How does an antibody grip a surface where charged side chains lie beside hydrophobic ones? The site here, on an AraC-family transcriptional regulator from Conexibacter, mixes arginine-rich helix and loop with nonpolar patches, and any polar group buried against it needs a partner to replace the water it loses.

The target sequence is: MQRPDTVHTRTQLYARAIEIVEREHGTQIEIDAVAARLTTSRRQLQRAFTEIGRTTFRRHLTAVRMANAARLLTDPSLTVGAVARRVGYSQQAQFAKSFRAHFGSLPSEYRRERIVVAVR

The starting antibody Fv is: VH: QVQLVQSGAEVKKPGASVKLSCKASGFTITDYWISWVRQAPGQGLEWMGEIAISYDIINYAQKFQGRVTITADTSTSTAYMELSSLRSEDTAVYYCARAPIPTDDQPDPPLKLIFDSWGQGTLVTVSS VL: DIQMTQSPSSLSASVGDKVTITCHASQGLIGAVAWYQQKPGKAPKPLIYAASKLESGVPSRFSGGGSGADYTLTISSLQPEDFATYYCQQLLMTPLTFGQGTKVEIK

A model of the two together, with the target as the first chain:
């Protein structure tokens, strides 16, 4: 059983952490660095993601990267490799694998479907 | 077969307490969040709180903080919700529902974040 | 708390119509959105998770979409069994708030 002030603090911690991830997902962001910036421990930050967000830091980061990748793929001036790098993947193959797992299609297939609909 | 079977309807007077049960079968209850959601007559769904037994975590909606107590008993695979200081506004159907707890660090594919199984609901009537 | 506002609150439609229900969140959700169908006297039935992924056994005429703070549920060709109330839910952070519901009625 958690005390009310502890739950409130974790909610604020989680909210601040997801704001950092939203801004910085294109970098090699790590939970230890985020915890340090929020003046907390890795353990406390992991608990905030579990207790408030029902997720983990890694899962949340991947979700943010995939959502932003999907948005960037609607820009035909960006190559798939460029999108991958912008959302924090150093390897295009790993990006494509994660994207397909997340959305059910490869980045190039996803883009093709969106461009066709837009031209119509 | 995944099931959540809830206790029967209750009639209570204002000021009383009610404790509802939600028995899980066909899955391991400690692998899931168990949430409680209520619905007043003709109204929408209202999330009340949840428990994750394996993490020893309980969250309450602020509206119910201090009146609601959520517990579970792993030996009987049963979650409970107790609501105290009942008022006529607490007349509602009370549901339990489950959602998966992430049990590995593989972030792909995305978490299945949804209440994927619901109990049949328990009507609680509070009348003077 | 994240507010979830559904639109419209109710609608009347005929069998075969395309129906679109929208859900607006008070902040971005990165796709942490679920949709449910509820018929009178029954528990909600899960339809869509992760904004766009169909639950097992849900007919393909149902689809979900959207991003950021705005999400949609679409029924491409309404069937008699689809007259029900539909709810969105955010699962980004607790409390796991629901929209107020959209009742789909026979015209």
């Amino acid at each position: 059983m958690q005390r009310p002030d502890t739950v409130h603090t974790r909610t604020q911690l989680y909210a601040r952490a997801i704001e950092i991830v939203e801004r910085e997902h294109g970098t090699q962001i790590e939970i230890d660095a985020v915890a340090a910036r929020l003046t907390t421990s890795r353990r406390q930050l992991q608990r905030a993601f579990t207790e408030i967000g029902r997720t983990t830091f890694r899962r949340h980061l991947t979700a943010v990267r995939m959502a932003n990748a999907a948005r960037l793929l609607t820009d035909p001036s960006l190559t798939v490799g460029a999108v991958a790098r912008r959302v924090g993947y150093s390897q295009q193959a790993q990006f494509a694998k994660s994207f397909r797992a997340h959305f059910g299609s490869l980045p190039s297939e996803y883009r093709r479907e969106r461009i066709v609909v837009a031209v119509r | 077969q995944v099931q959540l079977v809830q206790s029967g309807a209750e009639v209570k007077k204002p000021g009383a307490s009610v404790k509802l049960s939600c028995k899980a079968s066909g899955f391991t209850i400690t692998d899931y969040w168990i949430s409680w959601v209520r619905q007043a007559p003709g109204q929408g769904l209202e999330w009340m709180g949840e428990i994750a037994i394996s993490y020893d975590i309980i969250n309450y909606a602020q509206k119910f903080q201090g009146r609601v107590t959520i517990t579970a008993d792993t030996s009987t695979s049963t979650a409970y919700m107790e609501l105290s200081s009942l008022r006529s506004e607490d007349t509602a159907v009370y549901y339990c529902a489950r959602a998966p707890i992430p049990t590995d660090d593989q972030p792909d594919p995305p978490l299945k974040l949804i209440f994927d199984s619901w109990g049949q609901g328990t009507l609680v009537t509070v009348s003077s | 708390d994240i507010q979830m506002t559904q639109s419209p609150s109710s609608l009347s439609a005929s069998v075969g119509d395309k129906v679109t229900i929208t859900c607006h969140a008070s902040q971005g959700l990165i796709g942490a959105v679920a949709w449910y169908q509820q018929k009178p006297g029954k528990a909600p039935k899960p339809l869509i998770y992760a904004a766009s992924k169909l639950e097992s056994g849900v007919p393909s005429r149902f689809s979900g979409g959207g991003s950021g703070a705005d999400y949609t549920l679409t029924i491409s060709s309404l069937q008699p069994e689809d007259f029900a109330t539909y709810y969105c839910q955010q699962l980004l952070m607790t409390p796991l708030t629901f929209g107020q519901g959209t009742k789909v009625e026979i015209k």

All structures are computed, and effects on binding are predictions scored by a model, with nothing measured. Numbering is sequential along each chain. Binder residues carry VH or VL, and all others belong to the target. Each round alters the incumbent, the best design so far.

What happens when VH S35Q, VH Q106L and VL L96Y enter the starting design? VH S35 has no steady contact, VH Q106 makes a backbone hydrogen bond to R59, and VL L96 rests against R54. The variant scores far below the start and is dropped. The model cannot place it reliably, so crowding by the larger side chains is only a guess.

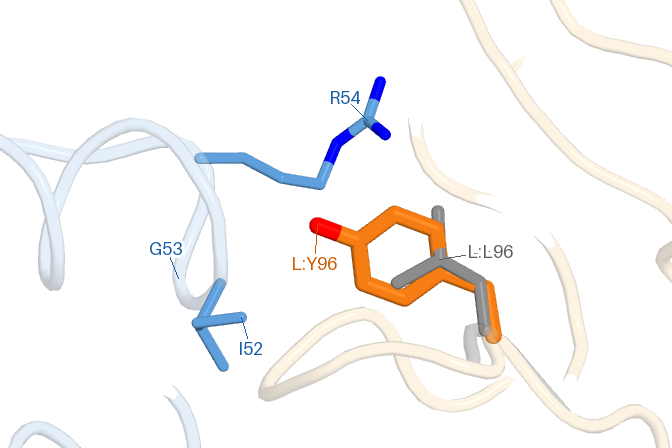
VL L96Y is overlaid on the earlier pose near I52, G53 and R54, with the old side chain gray, the new one orange and target residues blue. In every panel, a dashed line is a polar contact in that particular model; the text counts only contacts that most of the models share.

How do VH L111D, VL G31L and VL K53R fare together? VH L111 lies against T55 and R59, VL G31 has no lasting contact, and VL K53 hydrogen-bonds to the H102 backbone. This design scores far above the start and becomes the incumbent. VH D111 forms a salt bridge with R59 and a hydrogen bond to T55, VL L31 covers A67 and F103, and VL R53 bonds to the backbones of both A101 and H102. Charge pairing, hydrophobic burial and extra hydrogen bonding may all contribute, though this round cannot separate them.

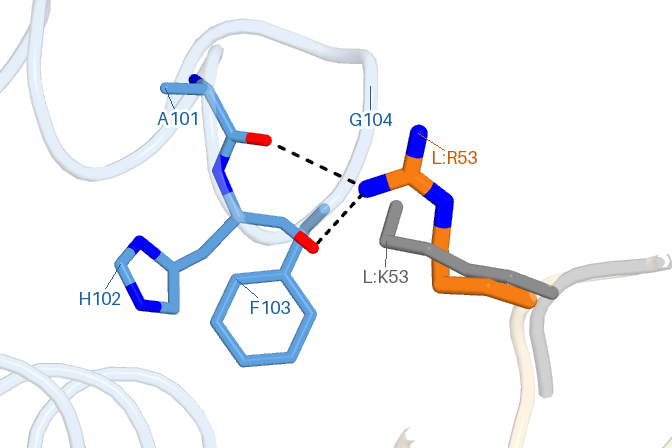
VL K53R is shown with A101, H102, F103 and G104.

What does VH P110G do, given that the proline sits against H102? The score is about level, and the incumbent stays. The glycine makes a backbone-to-backbone hydrogen bond with A101, while VH Q106 loses its bond to R59. Gains and losses may simply cancel.

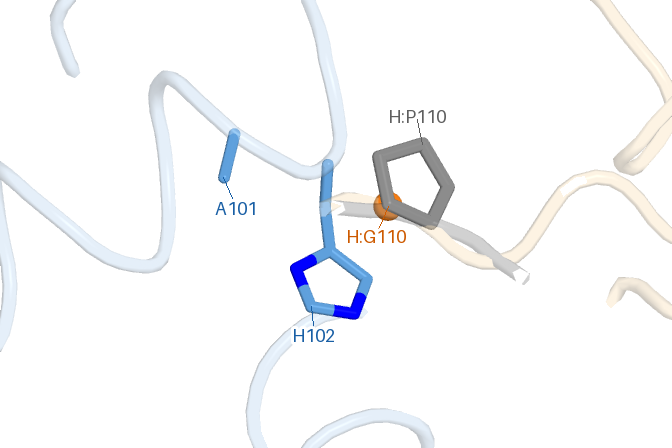
VH P110G appears beside A101 and H102.

What about VH T103R with VH L113V? VH T103 bonds to R59 through its backbone, and VH L113 only grazes R54. The pair scores much like the incumbent and is not kept. VH R103 retains the bond, which needs no particular side chain, and VH V113 gives up a contact that was already marginal.

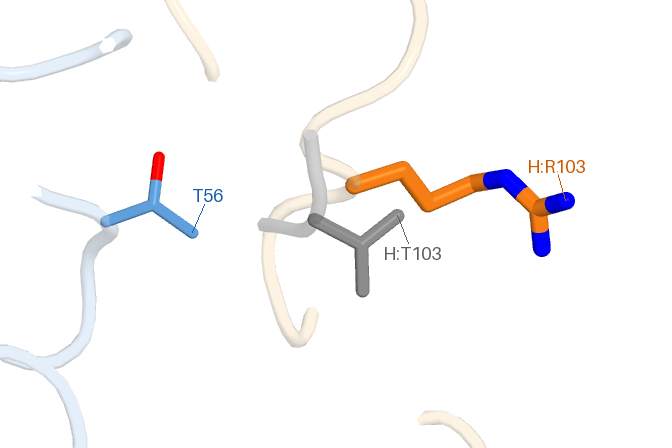
VH T103R is drawn near T56.

Where do VH E50W and VH D104V lead? VH E50 forms a salt bridge with R54, and in the incumbent VH D104 hydrogen-bonds to T56 and pairs with R58. The result falls far below the incumbent, with no dependable pose. Stripping two arginines of their acidic partners is the likely cause, although neither substitution is tested alone.

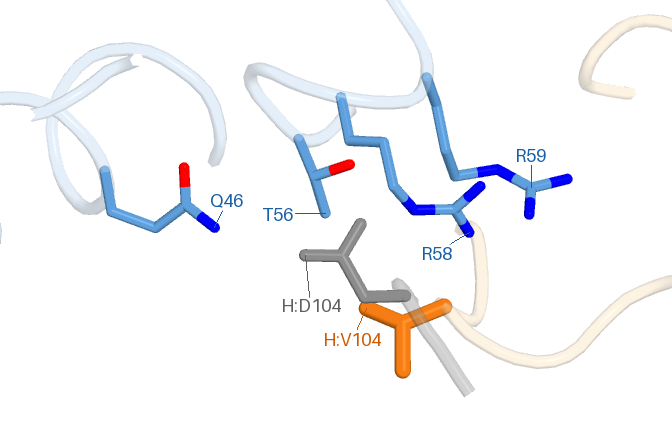
VH D104V is overlaid on the earlier pose among Q46, T56, R58 and R59.

How does the combination of VH D104Q, VL M93L and VL L96F compare? Besides the aspartate's hold on T56 and R58, it involves VL M93, nestled against Y14 and I52, and VL L96, against R54. It scores below the incumbent. The pose shifts, and neutral VH Q104 merely brushes T56 and R59. VL L93 keeps Y14 but loses I52, while VL F96 still meets R54. The missing salt bridge is a plausible cause, but all three may share the cost.

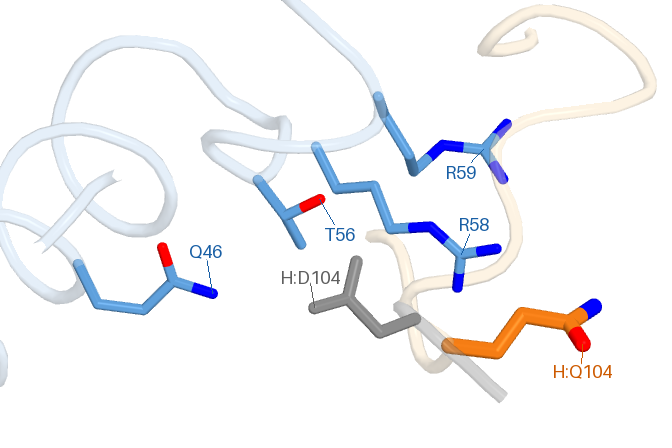
VH D104Q is shown with Q46, T56, R58 and R59.

What follows from VH P109G, VH L113F and VL R53N? VH P109 skims R59, A101 and H102, VH L113 skims R54, and VL R53 bonds to the A101 and H102 backbones. The incumbent holds, as this variant scores below it. VH G109 gains a backbone bond to R59 and VH F113 settles against R54, but VL N53 loses both hydrogen bonds, probably because asparagine is too short. VH N59 and VL T94 also lose their bonds to the E51 and I52 backbones.

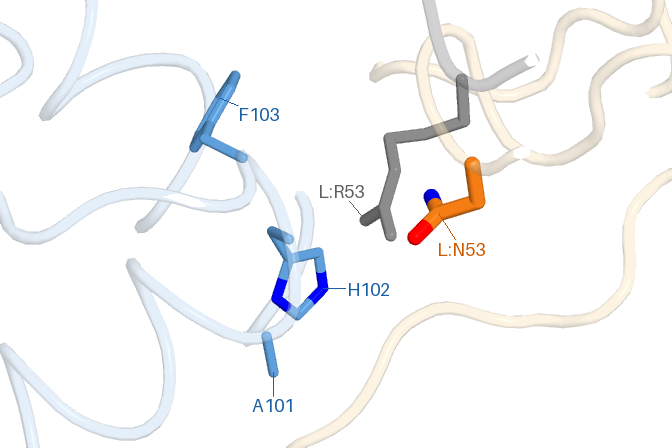
VL R53N appears with A101, H102 and F103.

What is the effect of VH D108K, where the incumbent's aspartate forms a salt bridge with R59? Alone, it scores below the incumbent. The lysine hardly reaches R59, and VH Q106 loses its backbone bond there too. A positive charge presumably sits poorly beside this arginine.

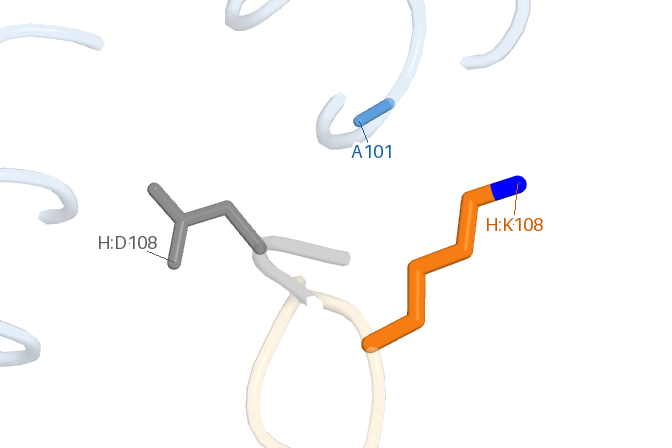
VH D108K is drawn near A101, with the old binder overlaid on the new pose.

How does VH D104E do, lengthening the acid that engages T56 and R58 by one carbon? This too scores below the incumbent. The glutamate loses both partners and only grazes R59. VH D105 picks up T56, but several backbone bonds elsewhere disappear. Charge alone seems insufficient, and aspartate's exact reach probably matters, which fits the valine and glutamine variants as well.

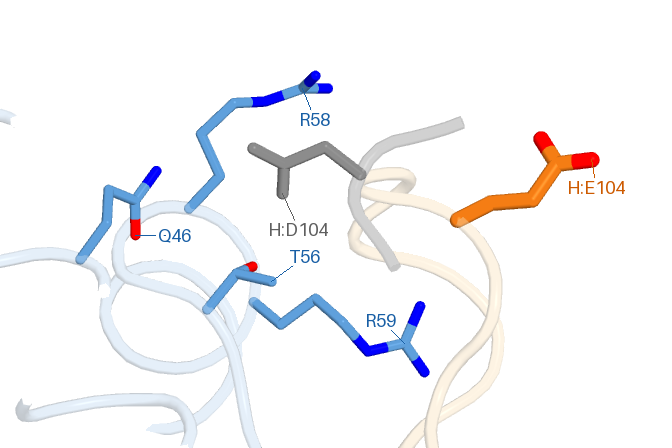
VH D104E is shown among Q46, T56, R58 and R59.

What comes of VL L31P, at the leucine covering A67 and F103? The design lands far below the incumbent. Proline, like the original glycine, makes no steady contact. This single substitution suggests that filling the hydrophobic patch matters greatly, though proline may also strain the loop.

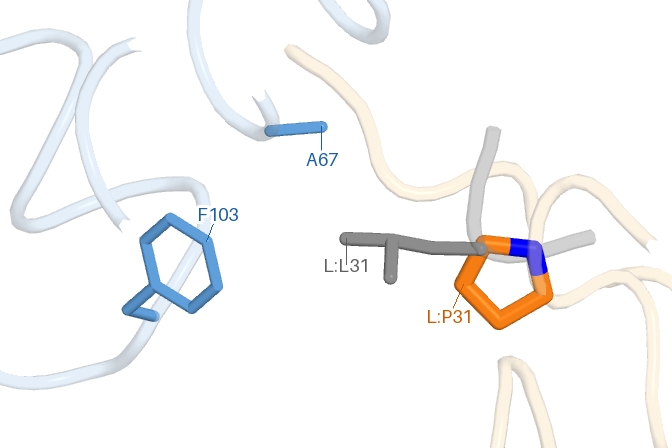
VL L31P appears beside A67 and F103.

How do VH W33D, VH P107Y and VL L92S compare? VH W33 lies against R54, while VH P107 and VL L92 make backbone hydrogen bonds to R59 and Y14, respectively. Together they score far below the incumbent. The binder adopts a different pose, in which neither VH position has a steady contact and VL S92 just brushes S90. Losing the aromatic face against R54 may contribute, but the rearrangement obscures each substitution's role.

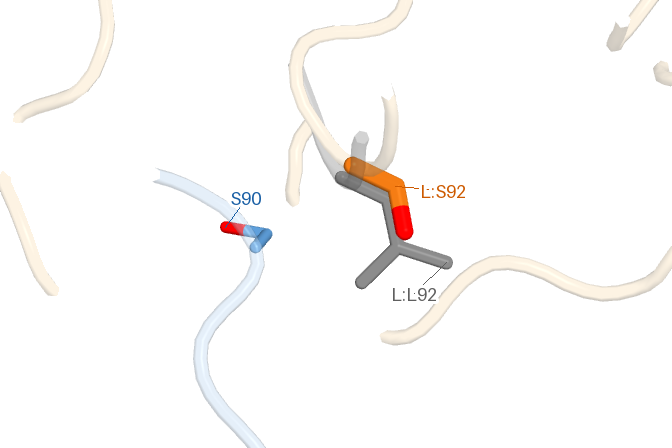
VL L92S is drawn near S90, with the old binder overlaid on the new pose.

What about VH Y55L with VH P110L, at residues resting on T50 and H102, respectively? The score is essentially unchanged, so the incumbent remains. VH L55 only skims R47 and T50, while VH L110 preserves the H102 contact. Neither original side chain appears essential.

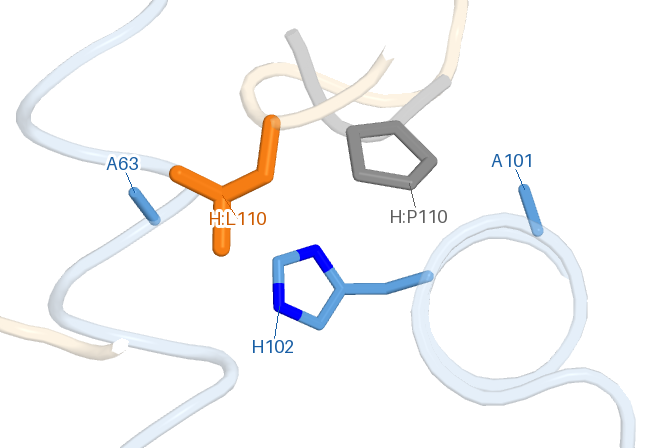
VH P110L is shown with A63, A101 and H102.

What happens when VH P110G returns alongside VL I30V? The proline leans on H102 and the isoleucine on V64. The pair scores above the incumbent and replaces it. VL V30 meets both A63 and V64, VL R53 gains contact with F103, and VH G110 hardly touches A101 or H102. Since the glycine alone made no clear difference, the gain probably comes from a snugger fit of valine, by itself or in combination with the glycine.

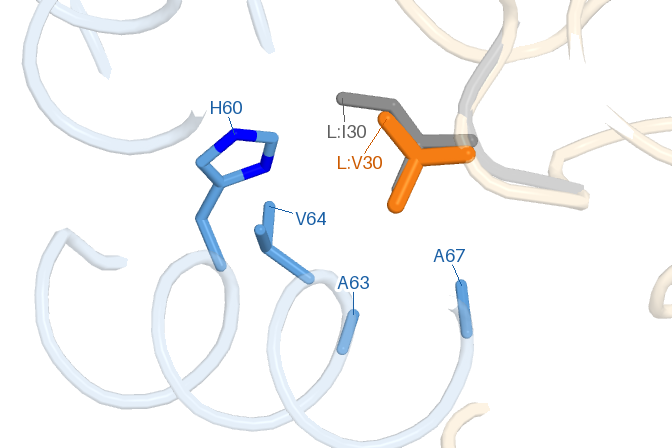
VL I30V appears with H60, A63, V64 and A67.

How does VH P102L fare, replacing a proline that lies against R54, T55 and R59? It scores above the incumbent and is kept. The leucine retains T55 and R59 but not R54, and VH D104 loses its backbone bond to R58. The contacts do not explain the gain, though releasing proline's constraint may let the loop settle better.

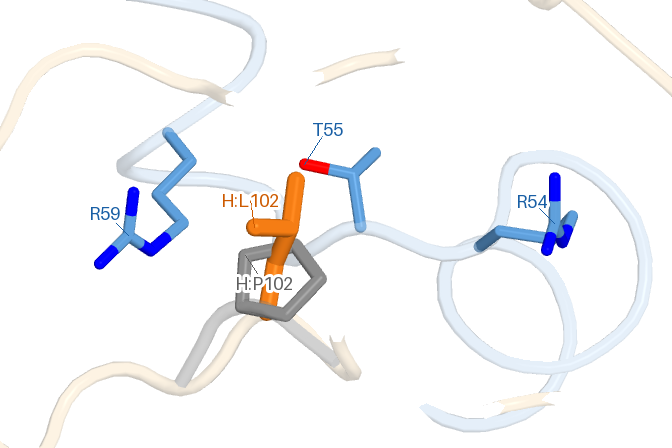
VH P102L is shown with R54, T55 and R59.

The best design overall carries VH P102L, P110G and L111D with VL I30V, G31L and K53R. It scores far above the start, with a confidently predicted interface.

Its sequence is: VH: QVQLVQSGAEVKKPGASVKLSCKASGFTITDYWISWVRQAPGQGLEWMGEIAISYDIINYAQKFQGRVTITADTSTSTAYMELSSLRSEDTAVYYCARAPILTDDQPDPGDKLIFDSWGQGTLVTVSS VL: DIQMTQSPSSLSASVGDKVTITCHASQGLVLAVAWYQQKPGKAPKPLIYAASRLESGVPSRFSGGGSGADYTLTISSLQPEDFATYYCQQLLMTPLTFGQGTKVEIK

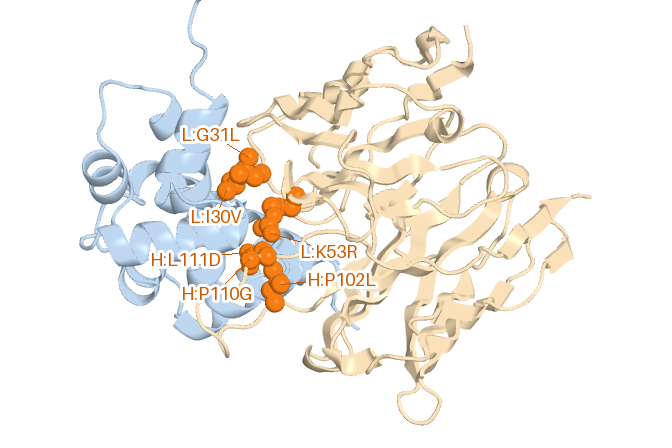
The final complex shows the target in pale blue, the binder in pale orange and the side chains that differ from the start as orange spheres.

What, then, does this target want? The predictions favor acidic partners for its arginines: VH E50 for R54, VH D111 for R59 and, most clearly, aspartate at VH 104 for R58 and T56. They also favor aspartate over lysine at VH 108. On the nonpolar patch they favor leucine at VL 31 against A67 and F103, and probably valine at VL 30 against A63 and V64. Leucine is preferred to proline at VH 102.

Less directly, the predictions support a long hydrogen-bond donor at VL 53 for the A101 and H102 backbones, and keeping VH W33 and VL L96 around R54. VH 55, VH 103 and VH 110 appear tolerant. They argue against removing or reversing the acidic charges, lengthening VH D104, or leaving A67 and F103 uncovered.